# Substitutions in a minibinder against ribosome-binding factor A

The target was ribosome-binding factor A from Mycoplasmatota.

Target sequence: MPKISIQKKESYYHQLIAQIINENLSEKFEVSVTAVKLSNDGSHLRVYFSFLKNDKKSLEYLENAKGFIKHKLAQQSTTYKVPELHFELDTVAKEVEKIDKLIKKIHQNDKKENQ

Starting binder sequence: SRHARVVREVMNEFLRNQRELERKYGDDADLALRIFLPTLIDILEGMLKGKSLDEIIRYGERKFREYLRENNAPRIAEEIGRAYMEKLVRRMRE

In silico complex, binder last:
Amino acid sequence: MPKISIQKKESYYHQLIAQIINENLSEKFEVSVTAVKLSNDGSHLRVYFSFLKNDKKSLEYLENAKGFIKHKLAQQSTTYKVPELHFELDTVAKEVEKIDKLIKKIHQNDKKENQ
Amino acid sequence: SRHARVVREVMNEFLRNQRELERKYGDDADLALRIFLPTLIDILEGMLKGKSLDEIIRYGERKFREYLRENNAPRIAEEIGRAYMEKLVRRMRE
């Protein structure tokens, strides 16, 4: 059951990293961990973030705090090895939202033309 | 328009398949989606500007190739993205 084991580890890391960020990075820093992807060998974890504001600055802040996050993860992990962390913006959610808005606008224009 | 509905349908199909594609192809599936979504944005912006279907398709295909190059897309990522681009174009022309 390697597939189930990877998915369980992903869910575990997702929840734990979100908890670490929420409890320890205490500024009114609006962030969500939207997804994590664990490499097949378990050695690399991509962590996707969505920010309320200032995507670039917010990601840089988390990059600067990565050592702290890794340390907390190591303290609380049930595994012997903490994977290498790779932080990324979750642009997919924002692009899907933009696509939905464009489609709505196109449909609104269609209604105006039919009047 | 009918074409905007097709864009939504093909996008949603790619999104629904994404977990399985990533299980099989890893990061290449993720990259394919990340190339496809900006291409859809460009296509939809062309629709808002009133461009003809042929103009929108040619522009979308050109932008798709640009994004592949900009991202140094591996062959598997290119193949996944191209399959969805071909599906999109075919359905828009129906």

All structures and binding outcomes here were predicted by computer, and none was measured.

## D30W

The D30W variant was predicted to grip the target more tightly than the starting binder. Asp30, in the binder's second helix, had only grazed the target's Tyr48. Tryptophan spread across the target's Thr34, Ala35, Tyr48, Asp90 and Val92, so the gain probably came from covering a surface that a small, charged side chain could not.

Nearby, the binder's Asp27 gained contact with the target's Ala35 and hydrogen bonds to its His14 and Val36 backbone, while the binder's Glu22 lost a salt bridge to the target's Lys37. This variant became the parent sequence.

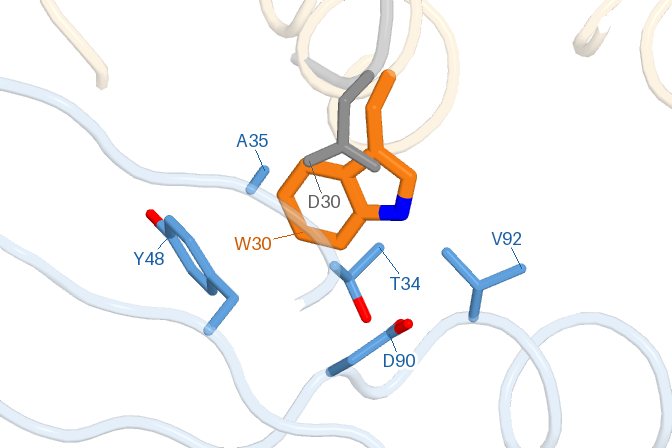
D30W by the target's Thr34, Ala35, Tyr48, Asp90 and Val92, with the old binder laid onto the new pose, the old side chain gray, the new one orange and target residues blue. Each close-up shows one of several predicted models, with close polar atoms joined by dashes; the description keeps to bonds found in a majority of the models.

## I41D

Applied to the parent sequence, I41D was predicted to be severely detrimental to binding. Ile41, in the second helix, had nestled against the target's Glu95, Lys98 and Ile99. Aspartate formed a salt bridge with Lys98, but it gave up Ile99 and put a negative charge beside Glu95. The new ion pair apparently could not pay for the repulsion and the lost hydrophobic contact. Ile41 stayed.

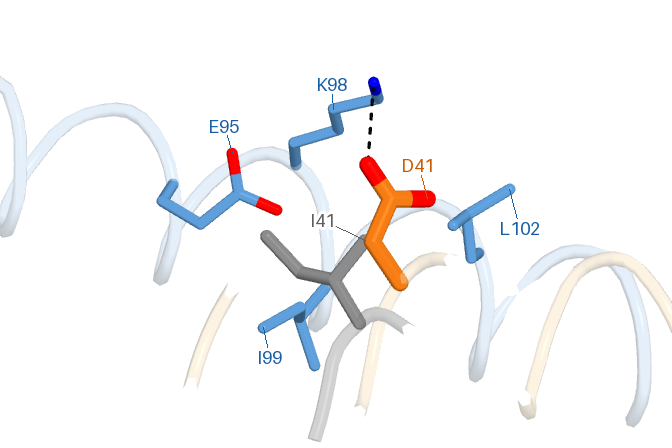
I41D with the target's Glu95, Lys98, Ile99 and Leu102.

## R34K

When R34K was introduced, predicted binding declined. The binder's Arg34 had made a hydrogen bond to the target's Thr91 and a salt bridge to its Glu95, whereas lysine only brushed Thr91 and Val92. The binder's Asp27 also traded its His14, Ala35 and Val36 contacts for a salt bridge with the target's Arg46. Since the charge was conserved, arginine's reach and multiple hydrogen-bond donors were probably what mattered, and it was retained.

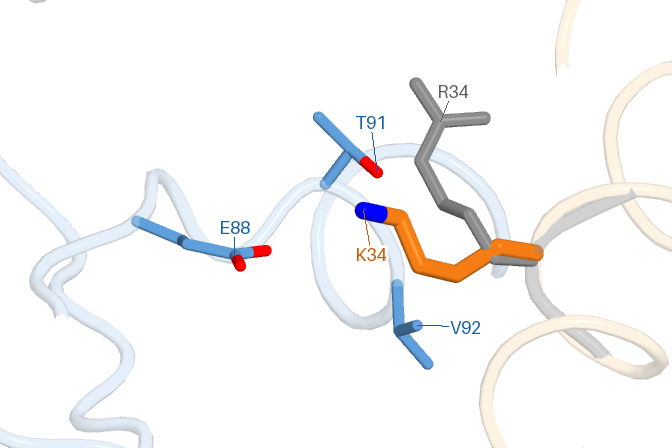
R34K near the target's Glu88, Thr91 and Val92, with the old binder laid onto the new pose.

## D27I

The D27I variant's modelled grip was looser than that of the parent sequence. Isoleucine still touched the target's Ala35, but a hydrocarbon side chain cannot replace aspartate's hydrogen bonds to His14 and the Val36 backbone. Their loss was the likely cost, along with lost contacts between the binder's Trp30 and Pro74 and the target's Thr34 and Lys37, respectively. The substitution was dropped.

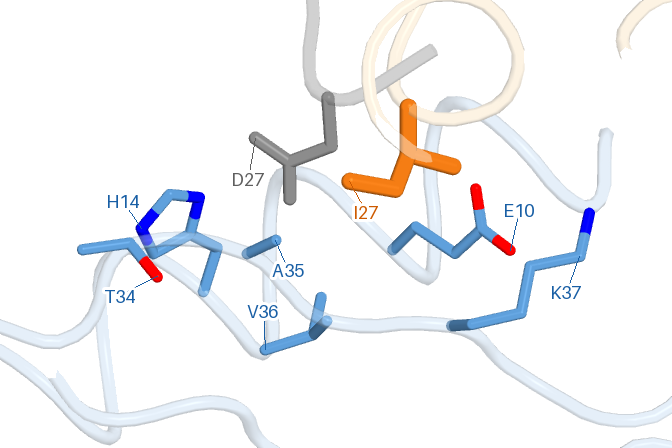
D27I with the target's Glu10, His14, Thr34, Ala35, Val36 and Lys37.

## L31Y

L31Y was predicted to be neutral for binding. The binder's Leu31 had made only glancing contact with the target's Lys37 and Tyr48, and tyrosine settled more firmly against Lys37. Meanwhile, the binder's Trp30, Leu37 and Pro74 lost contact with the target's Thr34, Val92 and Lys37, respectively. Gains and losses may simply have cancelled, and leucine was kept.

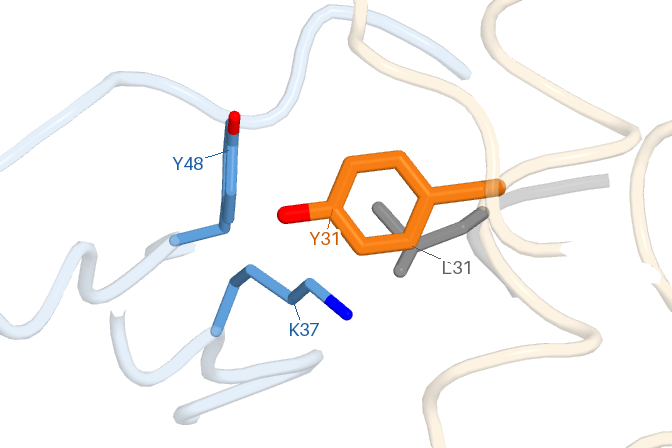
L31Y beside the target's Lys37 and Tyr48.

## L40M

With L40M in the parent sequence, computed binding held steady. Leucine and methionine at this second-helix position both rested against the target's Ile99, and nothing else at the interface changed. Either hydrophobic side chain seemed adequate for the job, so Leu40 remained.

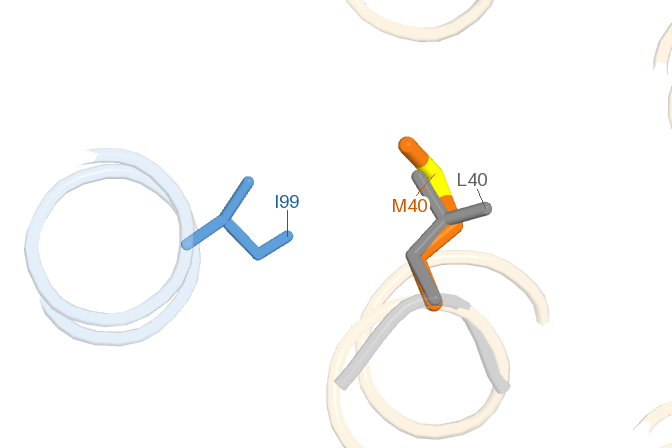
L40M next to the target's Ile99.

## L37R

The L37R variant's predicted hold on the target was far looser than before. The binder's Leu37 had lain against the target's Val92, Glu95 and Ile99. Arginine kept those neighbours and added a salt bridge to Glu95, which looks attractive on paper. However, it brought a charge onto a largely hydrophobic patch, where shedding water was probably costly. The binder's Asp27 also left the target's His14, Ala35 and Val36 to pair with Lys37. The variant was discarded.

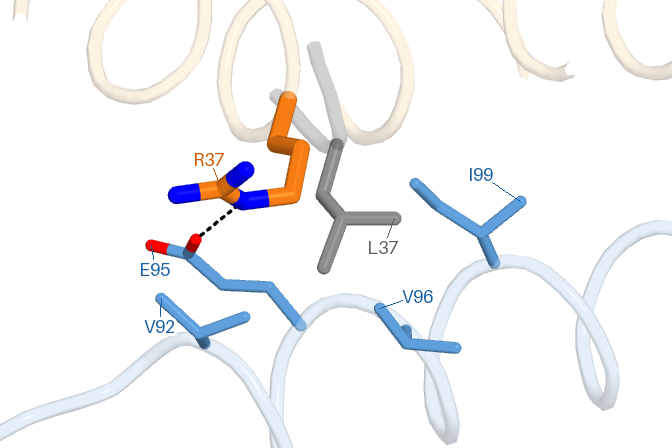
L37R among the target's Val92, Glu95, Val96 and Ile99.

## L44M

Applied to this binder, L44M was expected to have little effect on binding. Leu44, further along the second helix, had fitted among the target's Ile99, Leu102, Ile103 and Ile106. Methionine lost Ile99 but held the rest, suggesting that this hydrophobic patch accepted some change in shape from a nonpolar side chain. The parent sequence was unchanged.

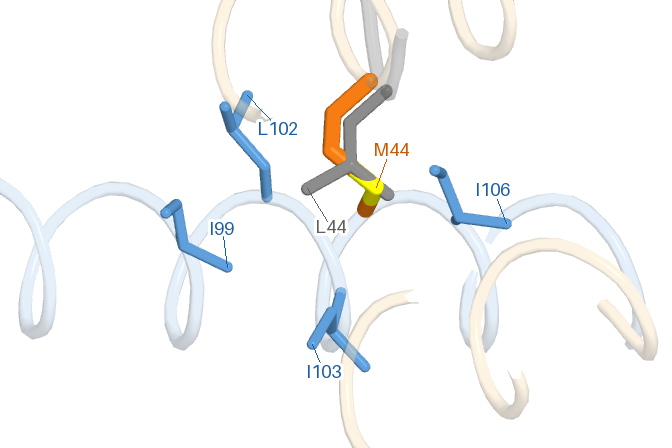
L44M with the target's Ile99, Leu102, Ile103 and Ile106.

## D27E

Introducing D27E weakened predicted binding. Glutamate carries the same charge as aspartate with an extra methylene, and it paired with the target's Arg46 instead of engaging His14, Ala35 and the Val36 backbone. As with D27I, the binder's Trp30 and Pro74 also lost contacts. Together, these variants suggested that the position needed a short hydrogen-bond acceptor, with negative charge alone being insufficient. Asp27 was kept.

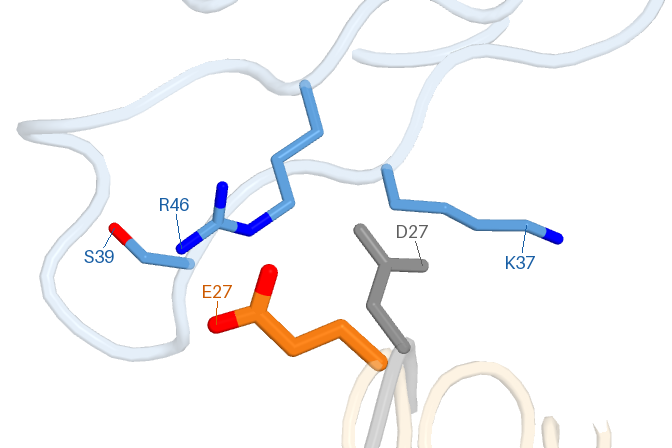
D27E near the target's Lys37, Ser39 and Arg46, with the old binder laid onto the new pose.

## E45Y

The E45Y variant was predicted to grip the target less tightly than the parent sequence. The binder's Glu45 had formed a salt bridge with the target's Lys98 while leaning on Leu102. Tyrosine touched both and hydrogen-bonded to Lys98, but it was uncharged. Complementary charge thus appeared to be worth more here than an aromatic ring, and glutamate stayed.

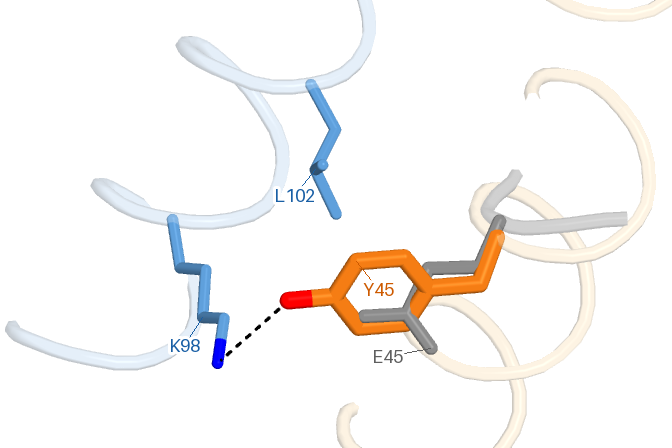
E45Y beside the target's Lys98 and Leu102.

## R8S

R8S was computed to be neutral for binding. Arg8, in the binder's first helix, had formed a salt bridge with the target's Asp100 and lain against Ile103. Serine lost the bridge and scarcely reached Ile103. The contacts alone would have suggested a penalty, but an ion pair exposed to water often contributes little, which may have been the case here. The substitution was not adopted.

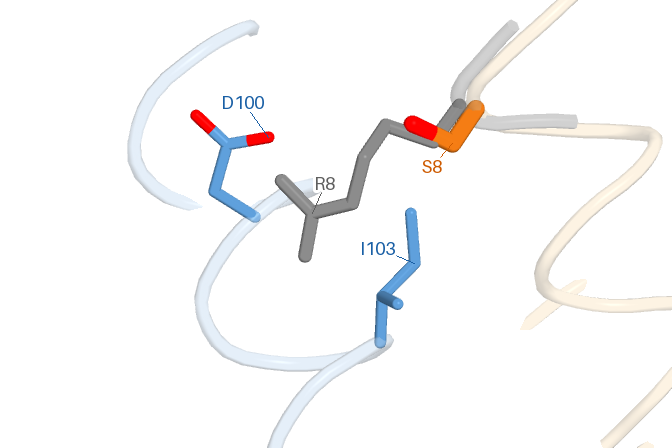
R8S with the target's Asp100 and Ile103.

## L44Q

When L44Q was introduced, modelled binding fell. Glutamine still met the target's Ile99, Leu102 and Ile106 and even hydrogen-bonded to the Ile99 backbone. It lost Ile103, however, and the binder's Glu45 lost contact with the target's Leu102. Because the similarly sized methionine had been tolerated, the likeliest problem was a polar amide sitting on a hydrophobic surface. Leu44 was retained.

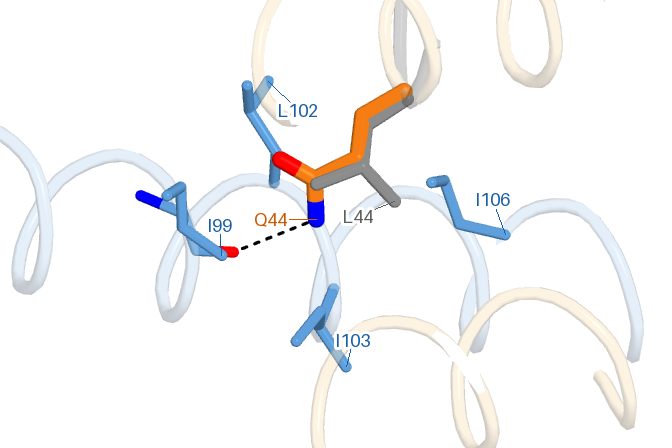
L44Q among the target's Ile99, Leu102, Ile103 and Ile106.

## I41V

The I41V variant's expected grip was looser than before. Valine, a carbon smaller than isoleucine, still reached the target's Lys98 and Ile99 but no longer met Glu95. The penalty was milder than with aspartate, consistent with a site that needed both nonpolar character and enough bulk to fill it. The parent sequence kept Ile41.

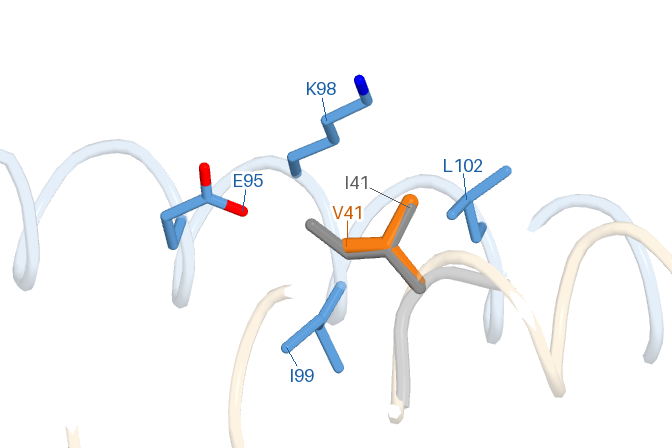
I41V with the target's Glu95, Lys98, Ile99 and Leu102.

## M11L

Applied to the parent sequence, M11L was predicted to leave binding about the same. Met11, in the first helix, had touched the target's Val96 and Ile99, while leucine reached only Ile99. The binder's Leu37 picked up contact with Val96, which may have made up the difference. The substitution was not carried forward.

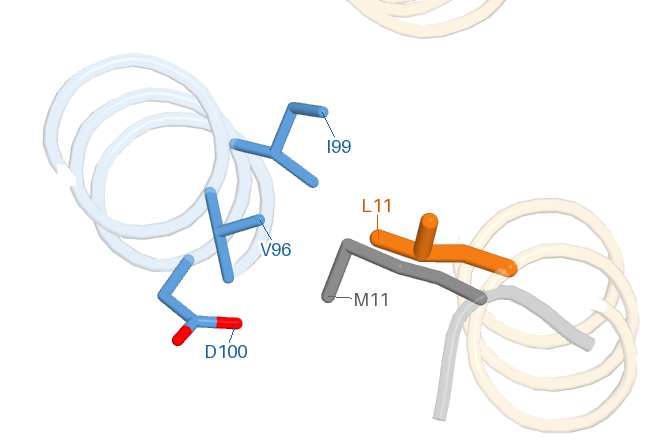
M11L near the target's Val96, Ile99 and Asp100.

## W30Q

With W30Q, predicted binding declined. Glutamine found no lasting partner on the target, leaving the surface around Thr34, Ala35, Tyr48, Asp90 and Val92 without the broad indole ring. The binder's Asp27 also lost the His14, Ala35 and Val36 contacts that had arrived with D30W. This suggested that tryptophan both supplied its own contacts and helped seat Asp27, and it was kept.

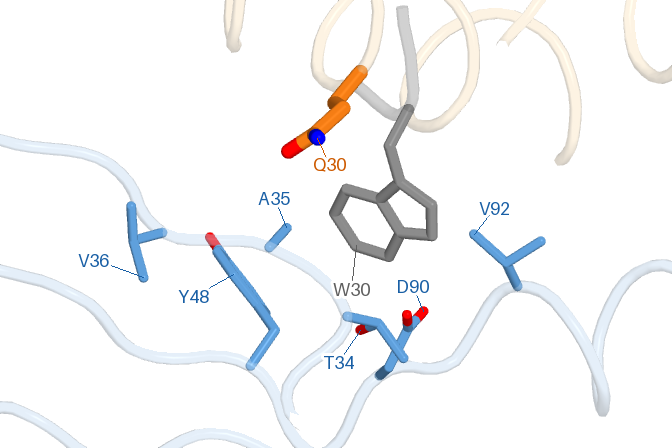
W30Q with the target's Thr34, Ala35, Val36, Tyr48, Asp90 and Val92.

## R8V

The R8V variant's computed grip was no tighter or looser than before. Valine preserved contact with the target's Ile103 but could not pair with Asp100. With charged, small polar and hydrophobic side chains all faring alike, binder position 8 appeared to contribute little despite its salt bridge. Arg8 remained.

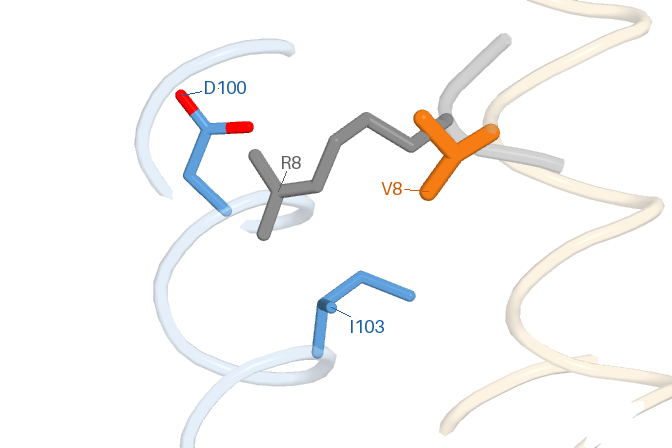
R8V beside the target's Asp100 and Ile103.

## W30R

W30R was predicted to be detrimental to binding. Of tryptophan's partners on the target, arginine kept only Tyr48, and the binder's Asp27 again lost His14, Ala35 and Val36. Aspartate, glutamine and arginine had now all fallen short here, suggesting that a flexible or polar chain could not stand in for a wide, flat ring. Trp30 stayed.

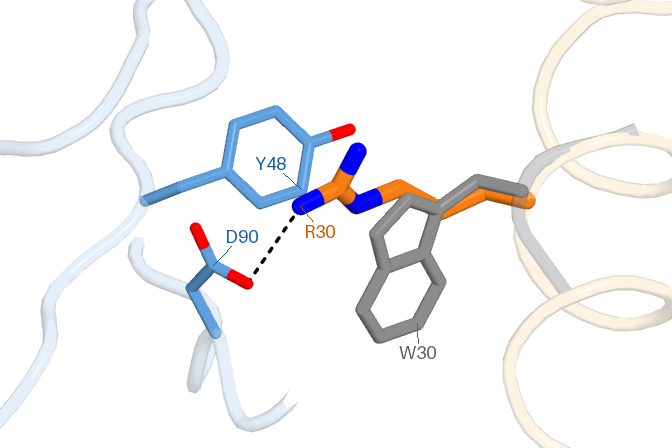
W30R near the target's Tyr48 and Asp90, with the old binder laid onto the new pose.

## N72H

When N72H was introduced, modelled binding was essentially unchanged. Asn72, in a binder loop, had only skimmed the target's Lys37 and Asn40, and histidine was similarly marginal near Lys37 and Arg46. The position seemed too peripheral for this exchange to matter, and asparagine was kept.

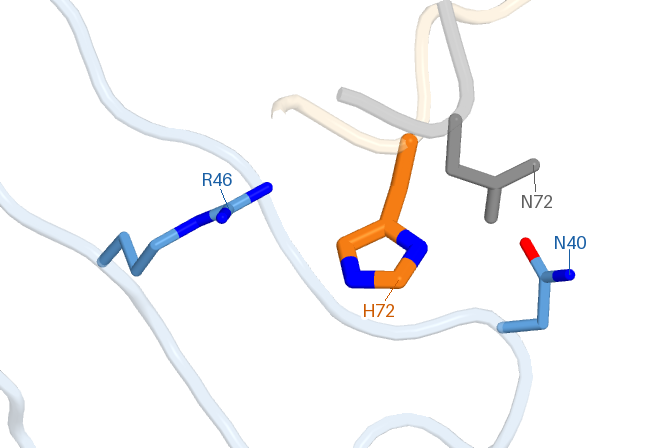
N72H with the target's Asn40 and Arg46.

## L33V

The L33V variant was predicted to grip the target more tightly than the parent sequence. Both leucine and valine at this second-helix position touched the target's Val92, so the direct contact did not explain the gain. The binder's Leu31, however, now rested against the target's Tyr48. The smaller side chain may have let this end of the helix settle closer, though that is only an inference. The substitution was carried forward.

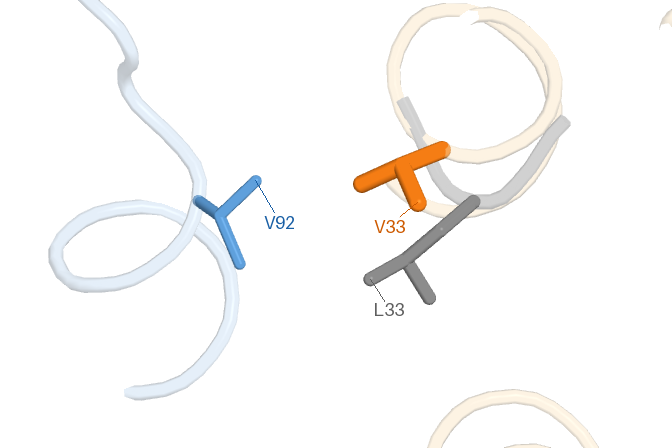
L33V next to the target's Val92.

## The D30W/L33V design

The best design overall was D30W/L33V, with a confidently modelled interface and far better predicted binding than the starting binder.

Final binder sequence: SRHARVVREVMNEFLRNQRELERKYGDDAWLAVRIFLPTLIDILEGMLKGKSLDEIIRYGERKFREYLRENNAPRIAEEIGRAYMEKLVRRMRE

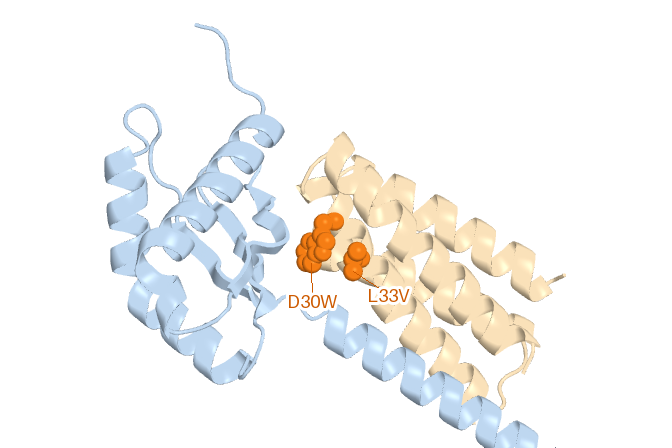
The whole D30W/L33V complex, with the target pale blue, the binder pale orange and the substituted side chains as orange spheres.

## What this target wants from a binder

The predictions favored a helix presenting nonpolar side chains to the target's helical stretch from Val92 to Ile106. On the binder, that meant leucine at 37, isoleucine rather than valine at 41, and leucine or methionine at 40 and 44, with Glu45 alongside to pair with the target's Lys98. Met47 and Leu48 extended the contact to the target's Ile106 but were never varied.

Toward the target's strands, the predictions favored a large aromatic ring at binder position 30, valine over leucine at 33, and the short Asp27 to bond with the target's His14 and Val36 backbone. Arginine was preferred over lysine at 34, although its partners shifted, and in the final design it met the target's Tyr48 and Glu88. Binder positions 8, 11, 31 and 72 tolerated the substitutions tried without benefiting from them.

Above all, the predictions argued against charged or polar side chains at binder positions 37, 41 and 44, even when they formed a new salt bridge or hydrogen bond. They also disfavored replacing Trp30 with a polar residue, removing the charge at 45, or assuming that conservative exchanges at 27, 34 and 41 would be harmless.